# Reading an antibody interface with an HMA domain

The starting design is an antibody Fv, a heavy and a light variable domain, with no reliably predicted way of sitting on its target, an HMA domain-containing protein from Beutenbergiaceae. All structures and outcomes here are computed, with no affinity measurements behind them.

Target: MTTLTTIDVTGMTCGHCVSAVTNELNEVDGVERVTVELVNGGTSHVTVFSDDELPADALRAAIDEAGYETTGIESHDAEQEFEQLAQVREHEAEKDS

Starting design: VH: EVQLVESGGGVVQPGRSLRLSCAASGFTISDKGMHWVRQAPGRGLEWVAVIKAFSHKTHYVDSVKGRFTISRDNSKNTLYLQMNSLRAEDTAVYFCASAKLGFGRALLYWGQGTLVTVSS VL: DIQMTQSPSSLSASVGDRVTITCRASQSIDDRLNWYQQKPGKAPNLLIFAADTLQSGVPSRFSGSGSGTEFTLTISSLQPEDFAAYYCLQGLEYPYTFGQGTRLEIK

Predicted complex (target, then binder):
């Protein structure tokens, strides 16, 4: 199962910022991969990949420990949502048949 | 009101062990990076160790690796420093400190310190 | 490890003087530089974080500047309560490292 958590981060201006954020997030239990879209002087977008939904407070603390500010955080269980959608479509097909 | 209170300092012989405690109030200790910083008498500050927020991850200054262990007990809201194989150069006032909310690379709140003297 | 070199090691000044203390890092630390004041027998007190940002409650006569490898703390008009030790701290990477300190004494 893959959970994607998107984190909006302000204060990031350089490559050291990306490394700092990535290193802190990788120290959070359950984090498998981190990607960062750096927006210098604006809101950068961080994506965290994990098997399960992670505590938002732990993710905020990691950003804070890197020295930046979280302005938004949102999680999706993309695989579970896709599997649920597939089951609904299969159920609807059986009902029509 | 945030407050940090160290205890457990004292006079010990080289090679012995000592455990320092840092009782926190006014915040939940697991929510912030918690640090130990020491200061030998008449000397400057030396960063010793950290335990990371919401984590078991720790980092140490090289001179204490393998001898000191930083830990916390969240049920008691207390930070610890277990100091084994103590040496004369470990003689210092030991401060606990908490990371600043919003910029965790700075240490904002500090205790008053506890003195550890290692001498024969 | 990143070495922090502070200068001067000690400084004598009079009330009303402008004083400047510098820190040099052995490699770039971006803006991950903090300044602390410590009075005798007391814990350090945070003055400046992120190189140039004044901590809440710190008098505006304190200011910080610099980035990369060279940083300064300035006290624009020295007050009697400012006679203390001052330390810079780099927080870019572990182990965090302090400068050796600057003792500011009354002349």
């Amino acid at each position: 199962m893959t959970t994607l958590t998107t984190i909006d981060v302000t204060g990031m201006t350089c490559g050291h910022c990306v490394s700092a954020v990535t290193n802190e997030l990788n120290e959070v239990d359950g984090v498998e991969r981190v990607t960062v879209e750096l927006v210098n002087g604006g809101t950068s977008h961080v994506t965290v990949f994990s098997d399960d939904e992670l505590p938002a407070d732990a993710l905020r603390a990691a950003i804070d420990e890197a020295g930046y500010e979280t302005t938004g955080i949102e999680s999706h269980d993309a695989e579970q949502e896709f599997e649920q959608l597939a089951q609904v479509r299969e159920h609807e097909a059986e009902k029509d048949s | 009101e945030v407050q940090l209170v160290e205890s457990g300092g004292g006079v010990v012989q080289p090679g012995r062990s000592l455990r320092l405690s840092c009782a926190a109030s006014g915040f939940t200790i697991s929510d912030k990076g918690m640090h130990w910083v020491r200061q030998a008498p008449g000397r400057g500050l030396e960063w010793v160790a950290v335990i990371k927020a919401f984590s078991h991850k720790t980092h140490y200054v090289d001179s204490v690796k393998g001898r000191f262990t930083i830990s916390r007990d969240n049920s008691k809201n207390t930070l610890y420093l277990q100091m084994n194989s103590l040496r004369a150069e470990d003689t210092a006032v030991y401060f606990c400190a908490s990371a600043k909310l919003g910029f965790g690379r700075a240490l904002l709140y500090w205790g008053q310190g506890t003195l550890v003297t290692v001498s024969s | 490890d990143i070495q922090m070199t502070q200068s001067p090691s000690s400084l004598s000044a009079s009330v009303g003087d402008r004083v400047t203390i510098t820190c040099r890092a052995s490699q770039s630390i971006d803006d991950r530089l903090n300044w602390y004041q410590q009075k005798p027998g007391k814990a350090p007190n945070l003055l400046i974080f992120a190189a140039d940002t004044l901590q809440s409650g710190v008098p505006s006569r304190f200011s910080g500047s610099g980035s990369g490898t060279e940083f300064t703390l300035t006290i624009s008009s020295l007050q009697p309560e400012d006679f203390a030790a001052y330390y810079c701290l780099q927080g870019l990477e572990y182990p965090y490292t302090f400068g050796q300190g600057t003792r500011l004494e009354i002349k």

Numbering runs sequentially along each chain, and binder residues are called heavy or light. Each round mutates the best design so far and is compared with it.

## CDR-H1 and the neighbouring loops

Say we engineer heavy S30→Y into the binder. Gain, loss, or no real change in predicted binding? Gain. A credible pose appears, with this CDR-H1 tyrosine hydrogen bonding to target D29. It probably reaches a carboxylate that serine cannot. The mutation is carried forward.

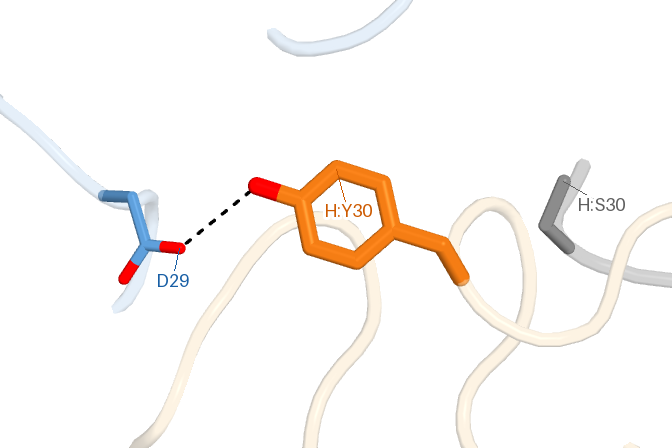
Heavy S30→Y beside target D29, with the old side chain gray, the new one orange and target residues blue. Here and below, any dashes link polar atoms that lie close in one sampled model; the text goes by what most predictions agree on, which may be fewer bonds.

A quick check on heavy F103→Q / light L92→F: predicted gain, loss, or wash? Gain, and both stay. In CDR-H3, phenylalanine lay against target G67, whereas glutamine only grazes target D64. Light 92 has no stable contact either way, and heavy K52 stops packing against target E27. These contacts do not explain the improvement.

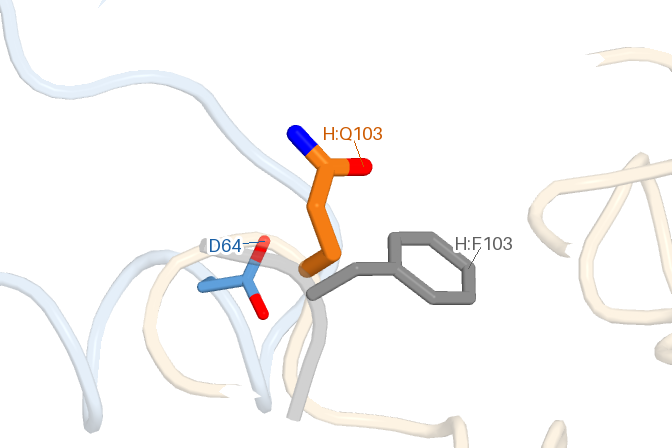
Heavy F103→Q near target D64, with the old binder laid onto the new pose.

Does heavy Y30→F / S55→Y / G104→V weaken predicted binding? Yes, greatly, leaving no dependable pose. Previously, heavy Y30 hydrogen bonded to target D29, heavy S55 to the target E27 backbone, and the heavy G104 backbone to target D64. Losing the tyrosine hydroxyl or crowding either small position could be responsible.

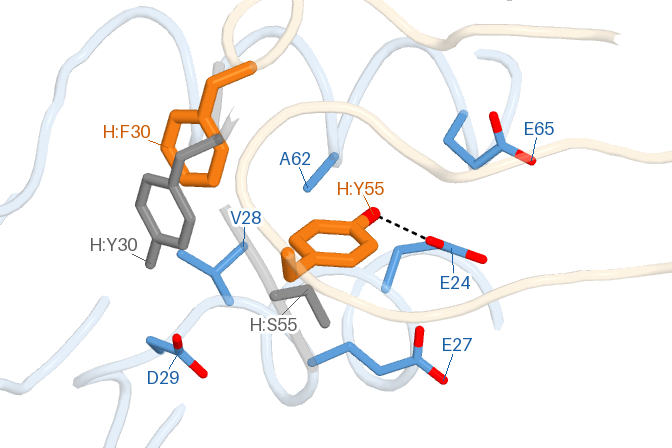
Heavy S55→Y and Y30→F among target E24, E27, D29 and E65.

Suppose we introduce heavy Y30→D / L101→A / R105→M. What happens to predicted binding? A large loss, with the pose unresolved. Heavy L101 had no lasting contact, but heavy R105 gripped target E65 through a salt bridge, a backbone hydrogen bond and packing. Methionine lacks that charge, and aspartate may repel target D29, though neither is tested alone.

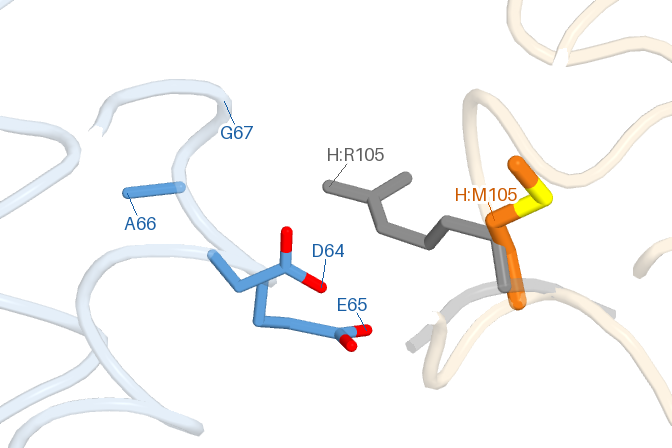
Heavy R105→M near target D64 and E65, with the variant laid onto the earlier pose.

## CDR-H2 and its surroundings

How about heavy I29→V / K57→V / light Q55→E: predicted gain, loss, or wash? Gain, and all three are kept. In CDR-H2, valine packs against target E27 just as lysine did. The other two positions have no persistent contact before or after, so the source of the benefit is unclear.

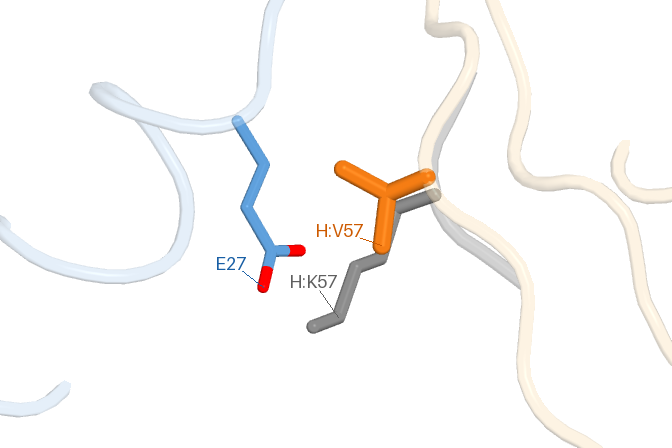
Heavy K57→V beside target E27.

Is heavy H56→T / A99→P expected to make a weaker binder? Yes, weaker. Histidine hydrogen bonded to target D29 through both backbone and side chain, while threonine keeps only the backbone bond. That may explain the drop, although proline, which makes no stable contact, could also distort CDR-H3.

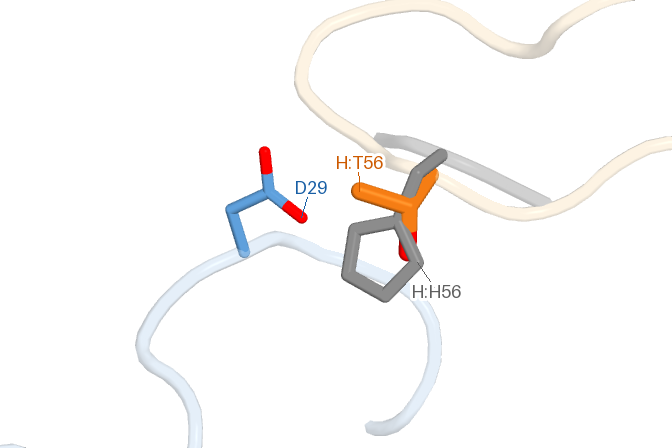
Heavy H56→T beside target D29.

Say we put in heavy D31→E / L101→Y. Gain, loss, or no real change in the prediction? No real change, so neither is kept. Heavy 31 stays out of steady contact, tyrosine newly brushes target D64, and light R32 gains a hydrogen bond to that residue's backbone. Extra contacts need not improve a design.

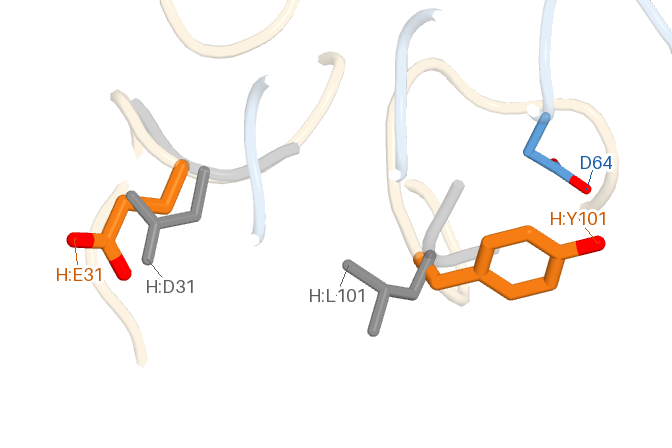
Heavy L101→Y and D31→E, with target D64.

Try heavy Y30→R alone: predicted gain, loss, or wash? A large loss. The hydrogen bond to target D29 disappears, and arginine finds no lasting partner. Opposite charges look promising, but the rigid ring probably places its hydroxyl in a way this flexible side chain cannot match.

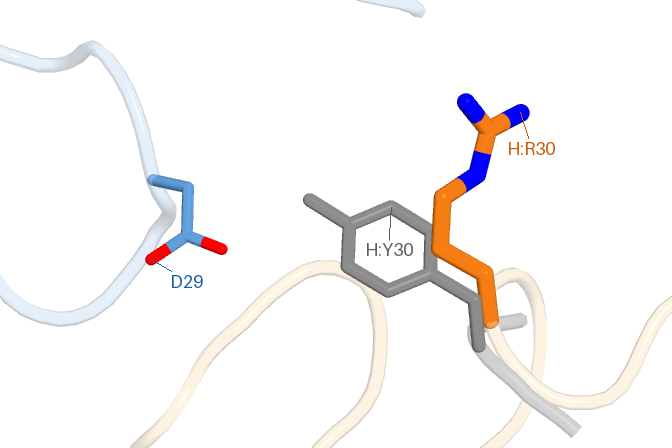
Heavy Y30→R near target D29.

Does heavy V57→N weaken modelled binding? Yes, much weaker. Asparagine still rests against target E27, but neighbouring heavy H56 loses its backbone hydrogen bond to target D29. Valine, branched close to the backbone, may help hold CDR-H2 in shape.

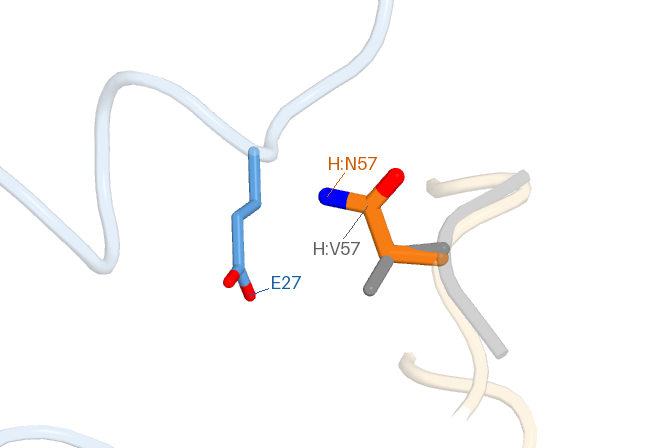
Heavy V57→N beside target E27.

## The loops facing target D64 and E65

Imagine this round brings heavy G33→A / L108→A / light Y94→S. Does predicted binding rise, fall, or hold? It rises, and all three are carried forward. None had a steady contact, and only heavy A33 now grazes target E65. Elsewhere, heavy K52 gains a salt bridge to target E65 and heavy L101 settles against target R60 and D64, while light R32 loses its bond to the target E65 backbone. The benefit may come indirectly from reseated loops.

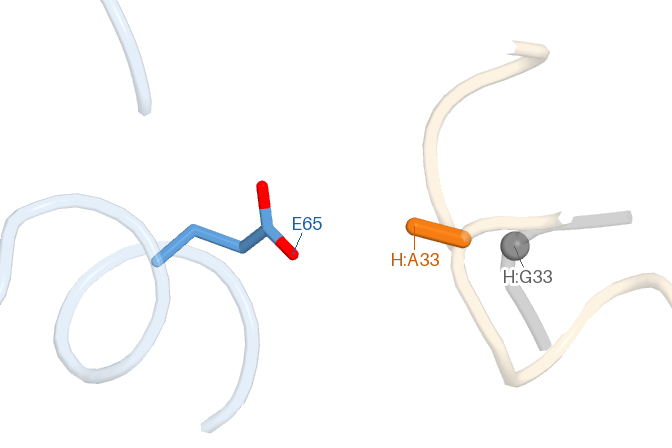
Heavy G33→A near target E65.

Next, heavy A33→V / K52→M: gain, loss, or wash in the model? A large loss, with no reliable placement. Heavy K52 formed salt bridges with target E24, E27 and E65, which neutral methionine cannot replace. Valine might also crowd target E65, which alanine only brushed.

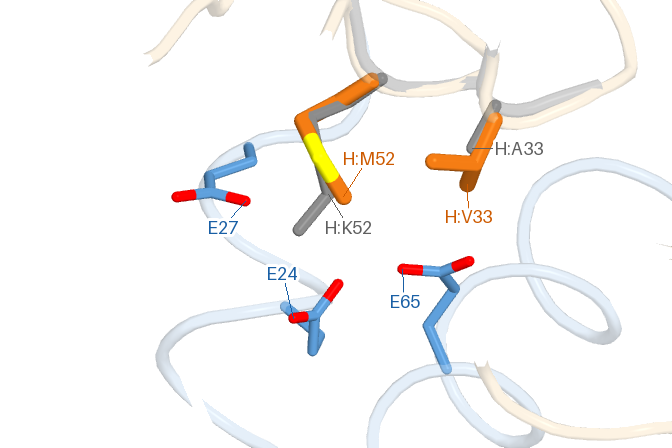
Heavy K52→M and A33→V near target E24, E27 and E65, with the variant laid onto the earlier pose.

Would heavy A53→R / F54→L / L101→A lower predicted affinity? Yes, sharply, and the pose becomes uncertain. Heavy A53 grazed target A61, heavy F54 covered target D57 and A58 while bonding backbone to backbone with target D29, and heavy L101 lay against target R60 and D64. Arginine may not fit, and the two smaller side chains offer less packing surface.

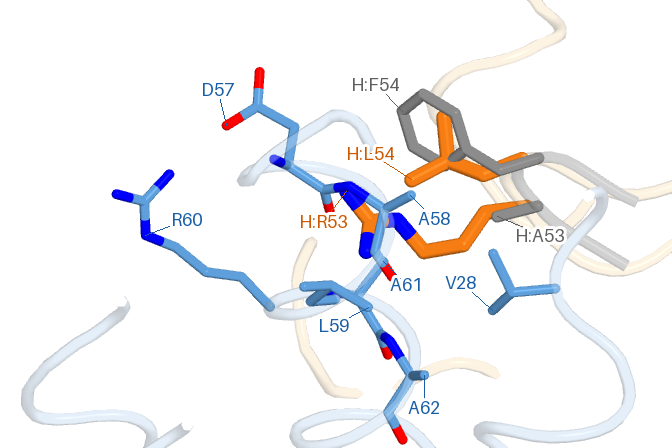
Heavy F54→L and A53→R near target D57, A58 and A61, with the variant laid onto the earlier pose.

Say we build in heavy G104→Y / R105→K. Predicted gain, loss, or no real change? A large loss. Tyrosine keeps the backbone bond to target D64 and adds packing against target D64 and G67. Lysine retains the salt bridge to target E24 and packing on target E65, but loses arginine's salt bridge and backbone hydrogen bond to the latter. Charge alone may not replace arginine's broad bonding tip, though tyrosine could share the blame.

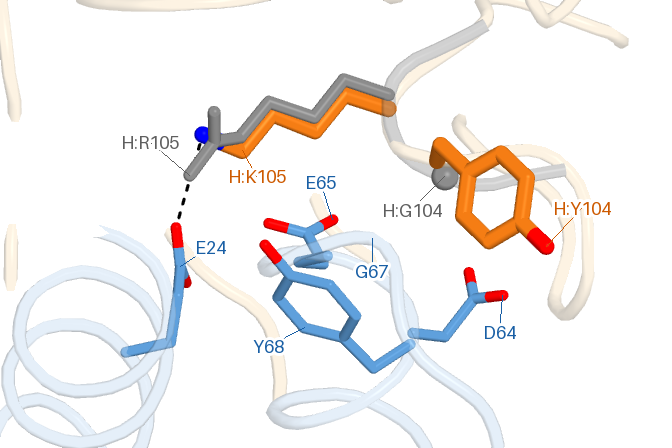
Heavy R105→K and G104→Y among target E24, D64, E65 and G67.

A quick check on heavy F54→P / L101→F / G104→N: predicted gain, loss, or wash? A heavy loss, without a trustworthy pose. Proline lacks both the ring that covered target D57 and A58 and a backbone NH, so it may disrupt the pairing with target D29. The other mutations enlarge residues that sat against target D64.

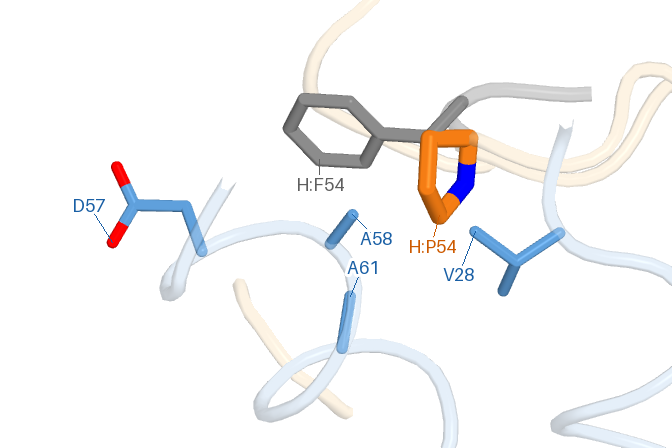
Heavy F54→P near target D57 and A58, with the variant laid onto the earlier pose.

## Heavy 55 and CDR-H3

Does heavy S55→R make this a weaker binder in the model? Yes, far weaker. Serine hydrogen bonded to the target E27 backbone. Arginine instead forms salt bridges with target E24 and E65 and packs against target A62, while heavy H59 gains a hydrogen bond to target E27. But heavy Y30 and F54 lose their bonds to target D29, and heavy K52 loses its bridge to target E65. The long side chain seems to displace more than it contributes.

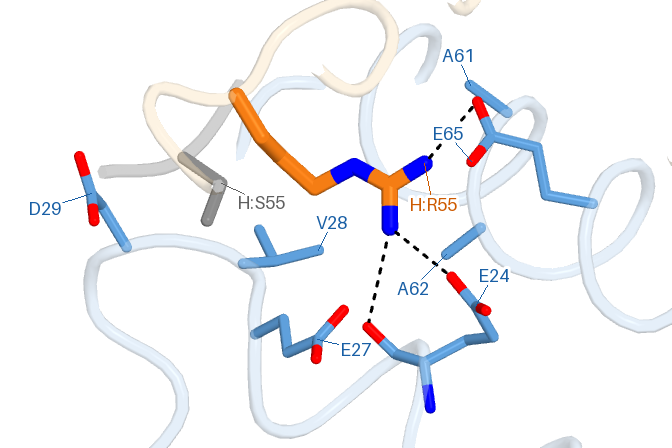
Heavy S55→R among target E24, E27, D29, A62 and E65.

Suppose we use heavy S55→A instead. Predicted gain, loss, or no real change? Loss, though milder than with arginine. Alanine just skims target E27, V28 and D29, and the hydrogen bond to the target E27 backbone is gone. Together, the two rounds suggest that both serine's size and its hydroxyl matter.

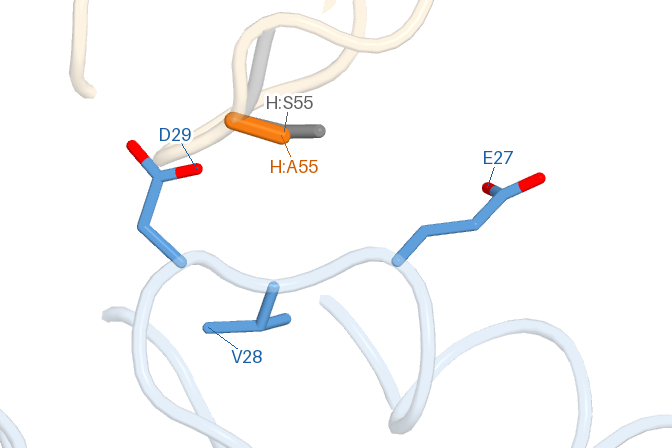
Heavy S55→A beside target E27, V28 and D29.

And heavy S55→H / A99→Y / G102→Y: computed gain, loss, or wash? A large loss, with no settled pose. Rings replace the serine bonded to target E27, an alanine grazing target E65, and a glycine whose backbone bonded to target D64. Crowding is plausible at any of the three.

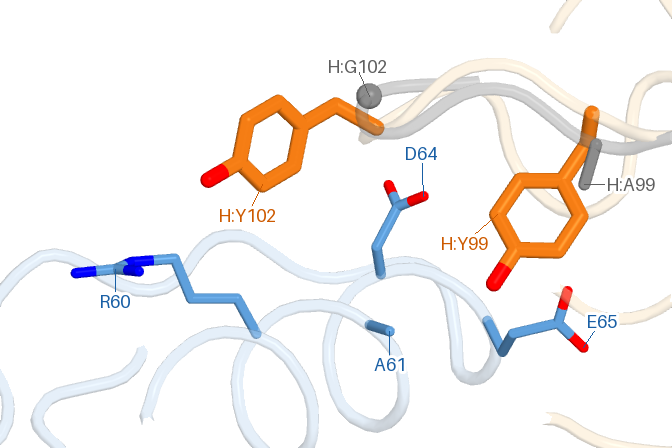
Heavy G102→Y and A99→Y near target R60, A61, D64 and E65, with the variant laid onto the earlier pose.

Is heavy G102→A / G104→R / R105→S predicted to bind more weakly? Yes, and the pose shifts. Heavy R104 takes over the salt bridges to target E24 and E65, while heavy S105 loses steady contact and heavy A102 only brushes target D64 and E65. Both former glycine bonds to target D64 vanish. Heavy L101 slides from target R60 and D64 to target D57, and light R32 gains a bridge to target E65 as heavy K52 loses its own. Moving the charge apparently does not make up for the original loop fit.

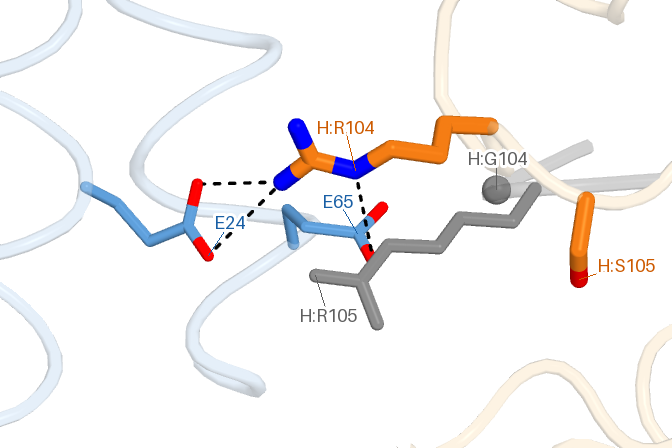
Heavy G104→R and R105→S near target E24 and E65, with the old binder laid onto the new pose.

## The assembled interface

The best design overall comes from round 10, with a confidently modelled interface and far better predicted binding than the start. It carries heavy I29→V / S30→Y / G33→A / K57→V / F103→Q / L108→A and light Q55→E / L92→F / Y94→S.

Final design: VH: EVQLVESGGGVVQPGRSLRLSCAASGFTVYDKAMHWVRQAPGRGLEWVAVIKAFSHVTHYVDSVKGRFTISRDNSKNTLYLQMNSLRAEDTAVYFCASAKLGQGRALAYWGQGTLVTVSS VL: DIQMTQSPSSLSASVGDRVTITCRASQSIDDRLNWYQQKPGKAPNLLIFAADTLESGVPSRFSGSGSGTEFTLTISSLQPEDFAAYYCLQGFESPYTFGQGTRLEIK

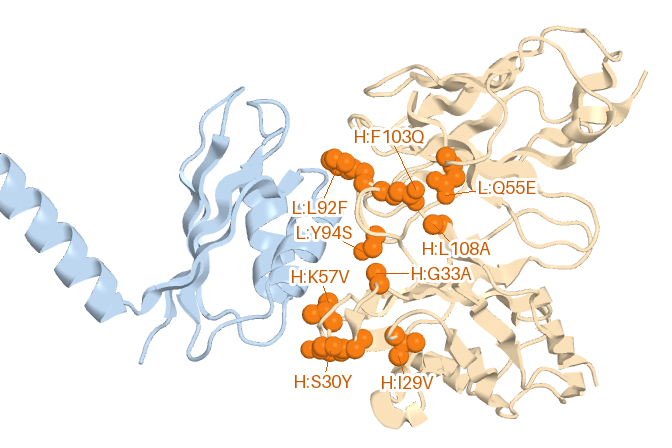
The final complex, with the target pale blue, the binder pale orange and side chains that differ from the start as orange spheres.

## What this target wants

The predictions favor a binder that meets the acidic helical patch of target E24, E27 and E65 with well-placed positive charges, here heavy K52 and R105. Beside it, they favor hydrogen bonds to target D29 from heavy Y30, heavy H56 and the heavy F54 backbone. Single mutations give the clearest support for tyrosine at heavy 30, a small hydroxyl at heavy 55 and valine over asparagine at heavy 57.

Evidence elsewhere comes from combined mutations. The favored design packs aromatic heavy F54 against target D57 and A58, and heavy L101 against target R60 and D64. Heavy G102 and G104 offer their backbones to target D64, while light R32 hydrogen bonds to target Y68 and the target A66 backbone.

The models argue against bulk at heavy 55, against removing the key positive charges, and, less certainly, against enlarging those glycines. They also discourage adding arginine merely because the target is acidic: at heavy 30 and 55, it costs the hydrogen bonds already in place.